The target is a heme-binding protein from Opitutaceae.

Target sequence: MPGYPPPHVVESAPTVPVPSPLVAEPPGARLLAEIARLMPRFLRHPVDRRQSGGNAAALVIAPTGEVHGRIFGRDAARGQWCWGIAHRKVTQVWRTGYATGRFEELVYAGKLDEGTFGVNRPDFIGWEGGVPLEDTAGRLYAAAFSGFRGVKDVEIITRAAPVAGLRVRQTD

An 82-residue minibinder sits against a site built from the target's helices and loops.

Starting binder sequence: MYRAIALMEFDSPYRAFRTVADVEDGFQESLLDPESKITAEQLSPLRVRVILDLPDPGELDEFAQAYRDDGGAKRFTLTIES

Folding the sequences together gives this model.
């Protein structure tokens, strides 16, 4: 039986073109860079510093499906936990188009049915920190952050977004 | 050990509900001292009570800064019992 051939990584072109200085980074990468720049300021909040221990994670899904992500801090286990939460947040934003906290609020009020979006327990997450962003063309960038209190998880994204050419998408 | 009672009033029942969940999940998970205790209860649709038993008064100050400034409550009071 012919087996599935193993993936073949061929480095047949050892010279990689140097990106032009006029080529902008993707908005997702720019968002993460700005979040990283903001981290020290957010870590001045004593509760968020104590809660996070300096550990956090951020994720962005672009309209193409491209994913950018970063884990912050020195404790790998806490960083991986933050990544798991951020992944749930960003996936819910991608699927629903709503911020994670707003989605829970609307479900709580009976204004939305989470089943319509296919977001049921245990996948459903009500923690703030998942934020729908859009570019100037109105295309969705789902973003998430985990590590601080929920309001600060949202704030670091919303403050970083303009630097990346993104803004919070209004959904209702 | 320092005991404090925080009372918070919100402008929506959802915010009160979410605050109880956030206090118990987030702050409890961040506490380093195993003798620390935090209990949050929704007393009415718009009102939340948090009872804190903390060995370090600095942790009380951190709670107060977080929830007086950033907690979203229309009214916040903290009473310390020693």
């Amino acid at each position: 039986m012919p087996g599935y051939p193993p993936p073949h990584v061929v480095e047949s072109a050892p010279t990689v073109p140097v990106p032009s200085p006029l080529v902008a980074e993707p908005p997702g990468a720019r968002l993460l860079a700005e979040i990283a720049r903001l981290m020290p300021r957010f870590l001045r909040h004593p509760v968020d510093r104590r809660q996070s221990g300096g550990n956090a994670a951020a994720l962005v899904i672009a309209p193409t499906g491209e994913v950018h992500g970063r884990i912050f801090g020195r404790d790998a286990a806490r960083g991986q936990w933050c990544w798991g939460i951020a992944h749930r947040k960003v996936t819910q934003v991608w699927r629903t188009g709503y911020a994670t906290g707003r989605f829970e609020e609307l479900v709580y009020a009976g204004k939305l049915d989470e089943g319509t979006f296919g977001v049921n327990r245990p996948d459903f997450i009500g923690w703030e920190g998942g934020v729908p962003l859009e570019d100037t063309a109105g295309r969705l960038y789902a973003a998430a952050f985990s590590g601080f209190r929920g309001v600060k998880d949202v704030e670091i994204i919303t403050r970083a977004a303009p630097v990346a050419g993104l803004r919070v998408r209004q959904t209702d | 050990m320092y005991r404090a009672i925080a009372l918070m009033e919100f402008d929506s029942p959802y915010r009160a509900f979410r605050t109880v969940a956030d206090v118990e999940d987030g702050f409890q998970e961040s506490l380093l001292d195993p003798e620390s205790k935090i209990t949050a209860e929704q007393l009415s649709p718009l009102r939340v009570r948090v009872i804190l038993d903390l060995p370090d008064p600095g942790e009380l100050d951190e709670f107060a800064q977080a929830y007086r400034d950033d907690g979203g409550a229309k009214r916040f009071t903290l009473t310390i019992e020693s």

On the target, the site includes an acidic and aromatic patch (E104, E105, Y108), a loop bearing W127, a helical stretch from P46 to Q51, and the basic R149. All structures and outcomes here are model predictions, so experiments might show different effects on binding. Edits always name binder residues, and each variant is compared with the running best, initially the starting design.

## Round 1

In which direction does P13E push binding?

Result: Nowhere; predicted binding stays about level. In binder helix 1, proline grazes target Y108, whereas glutamate packs against it and forms a hydrogen bond. That bond brings no evident benefit, and the starting design stays.

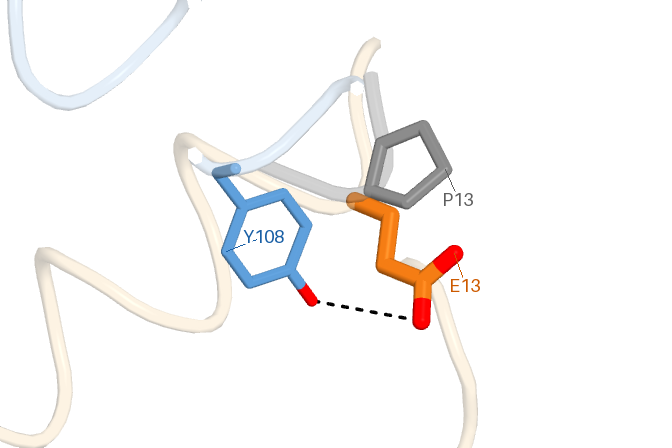
P13E beside target Y108, with the old side chain gray, the new one orange and target residues blue. Here and below, any dashes link polar atoms that lie close in one sampled model; some don't hold up in repeat predictions, and the text doesn't count them.

## Round 2

Briefly, what does S30G do to binding?

Result: It improves predicted binding and becomes the running best. In helix 2, serine rests against target Q51, while glycine only brushes target R78. The binder shifts: its R18 gains target G126, its F27 leaves target V47, and its D22 moves away from the like-charged target E128. Removing the side chain may allow a better overall fit.

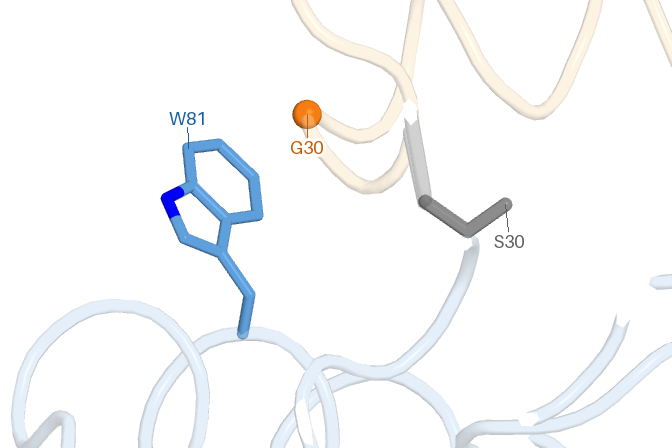
S30G near target W81, with the old binder overlaid on the new pose.

## Round 3

How would you describe the impact of F27E + E29D on binding?

Result: Positive, the model predicts, and both helix 2 edits carry forward. Position 27 has no stable contact before or after. The shorter D29 keeps target W127, trades target I85 for W81 and adds a backbone hydrogen bond to target R78. Binder F63 also gains packing against target V47 and R50. Neither edit can be credited alone.

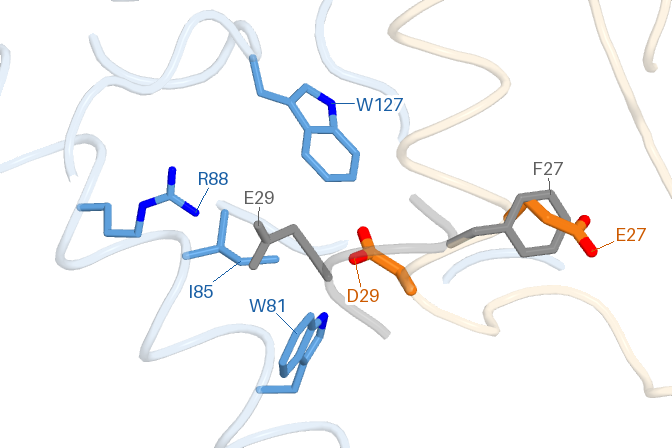
F27E + E29D with target W81, I85, R88 and W127.

## Round 4

Does E62L hurt binding?

Result: Yes, predicted binding falls, and the edit is dropped. Either side chain at this helix 3 position lies against target P46, so the cause may be elsewhere. Binder D29 gains a salt bridge to target R78, but binder E59, A66 and D70 lose packing against target R50, R149 and V151, respectively.

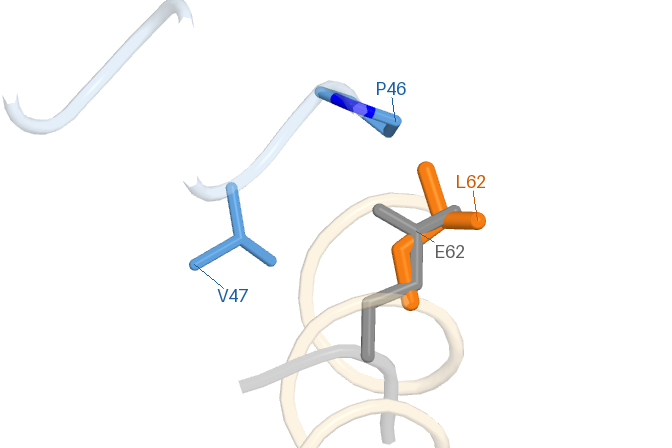
E62L with target P46 and V47.

## Round 5

What is the binding consequence of Y14E + D70K?

Result: Greatly reduced predicted binding, so neither edit stays. In helix 1, Y14 hydrogen-bonds to target E104 and the G101 backbone while lying against target E104, E105 and Y108. In helix 3, D70 forms a salt bridge with target R149. The variant cannot be placed reliably, plausibly because both new charges would face like charges.

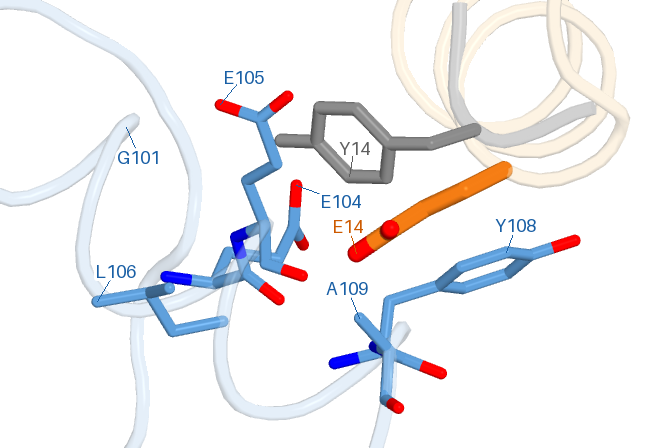
Y14E overlaid on the earlier pose, with target G101, E104, E105, L106, Y108 and A109.

## Round 6

Which way does Y14F + L54E push binding?

Result: Sharply downward in the model, and the pair is discarded. Phenylalanine preserves the ring's packing but lacks tyrosine's hydroxyl, losing the hydrogen bonds to target G101 and E104. In strand 3, E54 turns a glancing contact with target R50 into a salt bridge. The missing hydroxyl is a likely cause, though it is not tested alone.

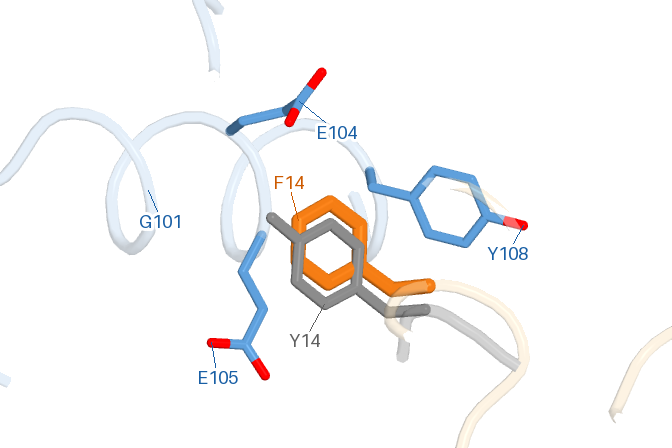
Y14F with target G101, E104, E105 and Y108.

## Round 7

In brief, what does F17W + D25E + L54S + E62L do to binding?

Result: It greatly improves predicted binding, and all four edits join the running best. In helix 1, W17 presents a larger ring to the same target E104 and Y108, and the longer E25 adds a hydrogen bond to target W127. S54 gives up a faint contact with target R50, while L62 now packs against both R50 and P46.

The binder shifts, bringing its E27 to target Q51, W127 and R149, though some packing by its D29, E59 and F63 disappears. E62L is unfavorable alone in round 4, so it may suit the new pose or simply be outweighed.

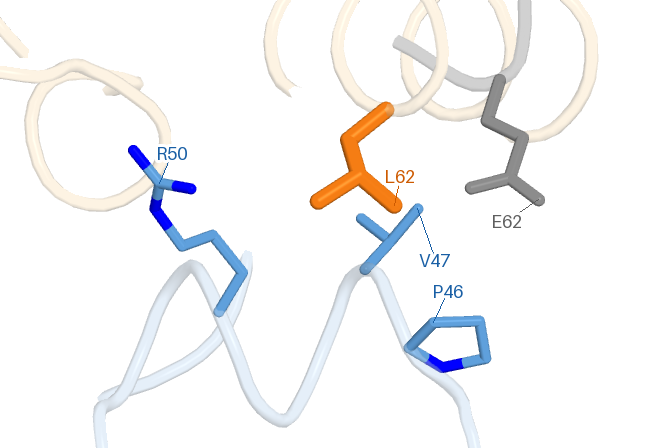
E62L with target P46, V47 and R50.

## Round 8

How would you describe the effect of R15K + R18L + L32P + D70E?

Result: Strongly negative for predicted binding, so the running best stands. Binder R15 and L32 make only slight contact beforehand, and D70 lies near the like-charged target D48. The variant has no dependable pose. Leucine cannot reproduce R18's salt bridge to target E104, and proline may distort the binder's loop, but these causes cannot be separated.

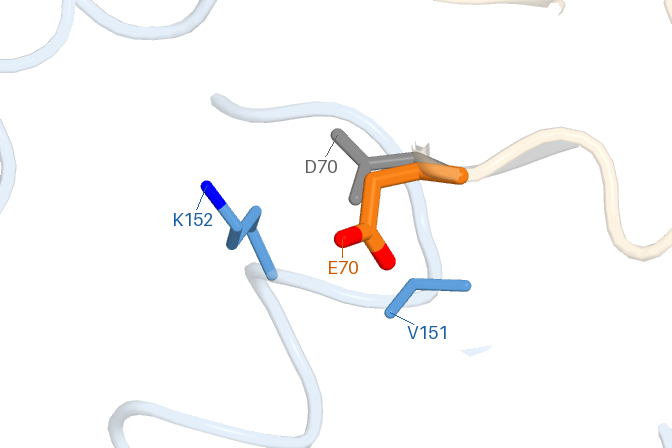
D70E overlaid on the earlier pose, with target V151 and K152.

## Round 9

Does W17Y + D29H + L31D + Q65V hurt binding?

Result: Yes, modelled binding drops steeply, and the set is rejected. Y17 keeps target Y108 but loses E104. In helix 2, D31 loses leucine's packing against target V47 and its backbone hydrogen bonds to target R50 and Q51, suggesting that a nonpolar side chain fits better. H29 loses a slight contact, and V65 retains target V47. New salt bridges from binder D56 and D70 apparently cannot compensate.

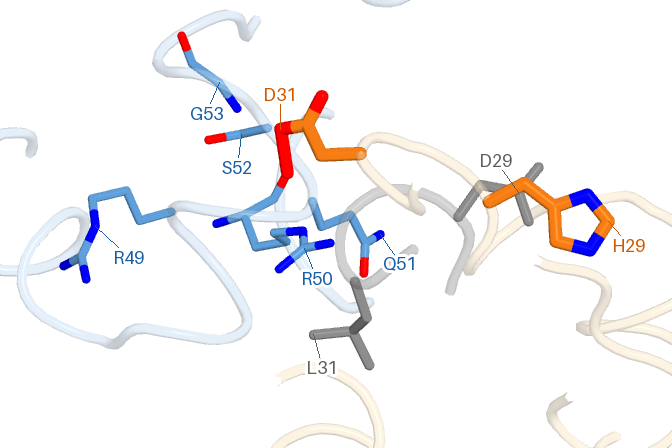
L31D + D29H with target R49, R50, Q51, S52 and G53, the old binder overlaid on the new pose.

## Round 10

How would you sum up the binding consequence of E24A + Q28E + L31N + T39K?

Result: Much weaker predicted binding, so nothing is kept. N31 hydrogen-bonds to target Q51 but, like aspartate, loses target V47. Binder E28 and E27 both lose hold of target R149, while positions 24 and 39 have no lasting contact either way. The losses at V47 and R149 could both contribute.

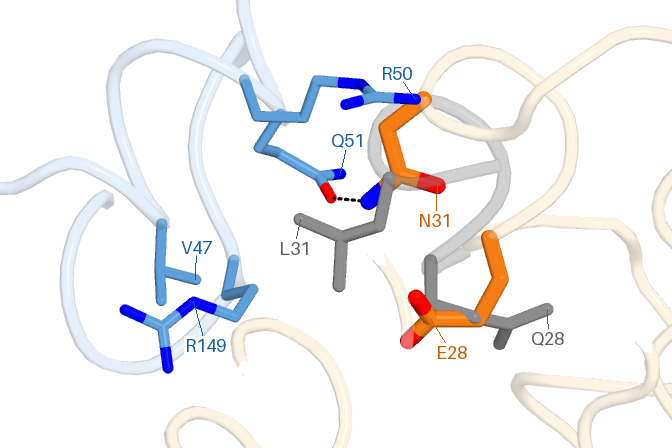
L31N + Q28E with target V47, R50, Q51 and R149.

## Round 11

In which direction does D22Y + G30V + L32W + A66F push binding?

Result: Far downward, by prediction, leaving the running best unchanged. Y22 engages target W127 and the E128 backbone, F66 reaches beyond target V47 to Q51 and R149, and W32, like leucine, only skims target R50. However, V30 replaces glycine's backbone hydrogen bond to target Q51 with packing, and binder E27 loses its own bond to Q51. Added bulk may disturb the seating of helix 2.

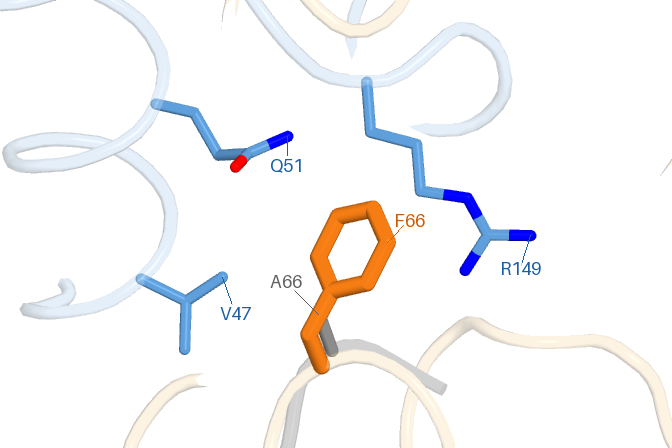
A66F with target V47, Q51 and R149.

## Round 12

Briefly, how does L32H + D70G affect binding?

Result: It severely impairs computed binding and is set aside. Position 32 still grazes target R50, and G70 removes a negative charge near target D48. These local changes do not explain the drop. Elsewhere, binder R18 loses target G126, and binder E27 loses contacts with target Q51 and W127.

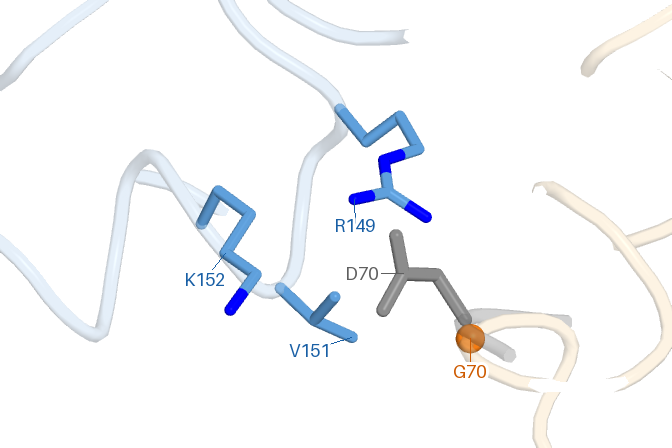
D70G with target R149, V151 and K152.

## Round 13

How would you describe the impact of Y14R + W17L + Q28N + D70E?

Result: Very negative for expected binding, and none is retained. The edits replace both aromatic rings resting on target E104 and Y108, shorten the side chain against target R149 and lengthen the acid near target D48. Lost aromatic packing is a plausible cause, but no reliable pose emerges to show the new contacts.

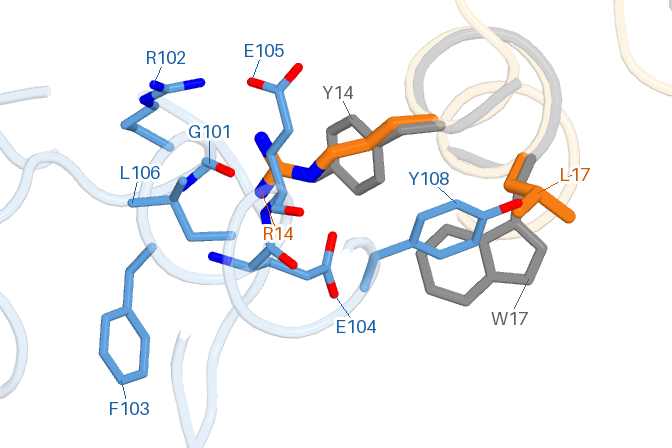
Y14R + W17L overlaid on the earlier pose, with target G101, R102, F103, E104, E105, L106 and Y108.

## Round 14

Does D29N + G30N hurt binding?

Result: Yes, predicted binding is far weaker, so the running best holds. Position 29 moves from skimming target Q51 to lying against target R78. The backbone hydrogen bonds from binder positions 27 and 30 to target Q51 disappear. As with valine in round 11, a side chain at 30 may obstruct close approach.

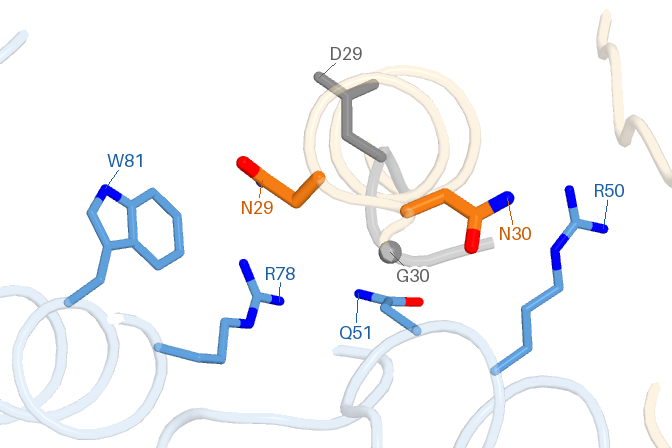
D29N + G30N with target R50, Q51, R78 and W81.

## Round 15

What is the binding consequence of D22S?

Result: Greatly reduced binding in the model, so D22 stays. This helix 1 aspartate only brushes target W127, and serine makes no stable contact, which hardly explains the outcome. The effect may be indirect: binder E27 loses its hydrogen bond to target Q51 and salt bridge to target R149, although binder D56 and D70 gain salt bridges.

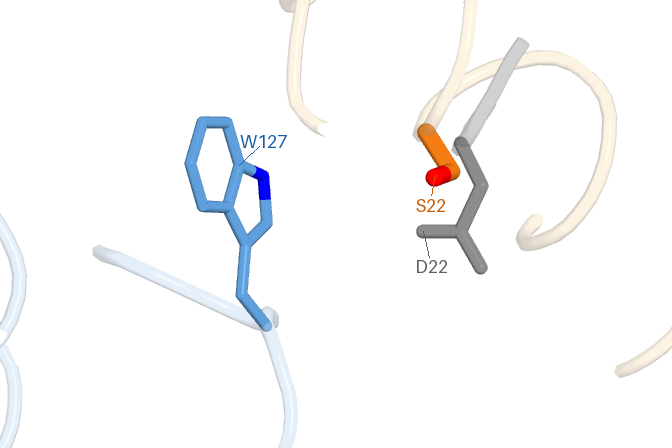
D22S with target W127.

## What this target wants

The best design overall comes from round 7 and is predicted to bind far better than the start. It carries F17W + D25E + F27E + E29D + S30G + L54S + E62L.

Final binder sequence: MYRAIALMEFDSPYRAWRTVADVEEGEQDGLLDPESKITAEQLSPLRVRVILDSPDPGELDLFAQAYRDDGGAKRFTLTIES

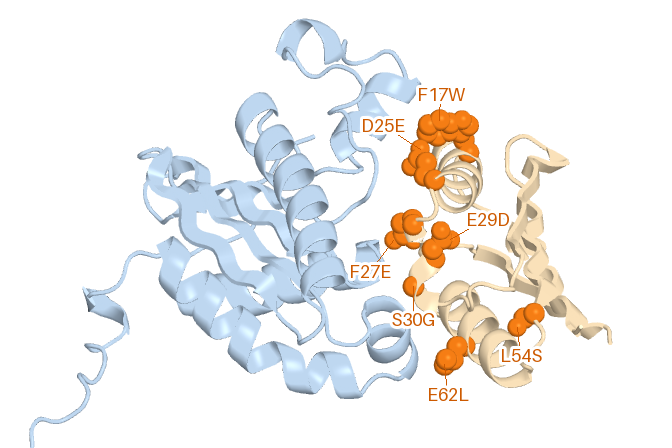
The final complex, with the target pale blue, the binder pale orange and side chains that differ from the start as orange spheres.

In binder helix 1, the predictions favor tyrosine at 14 and tryptophan at 17 against target E104 and Y108, arginine at 18 to pair with E104, and glutamate at 25 to reach target W127. Aspartate at 22 is preferred to serine despite its slight contact.

In helix 2, they favor glutamate at 27 facing target R149, glycine at 30 for a close backbone approach to target Q51, and a hydrophobic leucine at 31 against target V47. Binder L62, Q65 and A66 cover the target's P46 and V47 patch, while binder D33 and E59 pair with target R50.

Most of these preferences are inferred from combined edits. With that limit, the predictions argue against removing the hydroxyl at binder position 14, losing the positive charge at 18, adding bulk at 30 or making 31 polar. Extra contacts elsewhere do not appear to make up for weakening this core.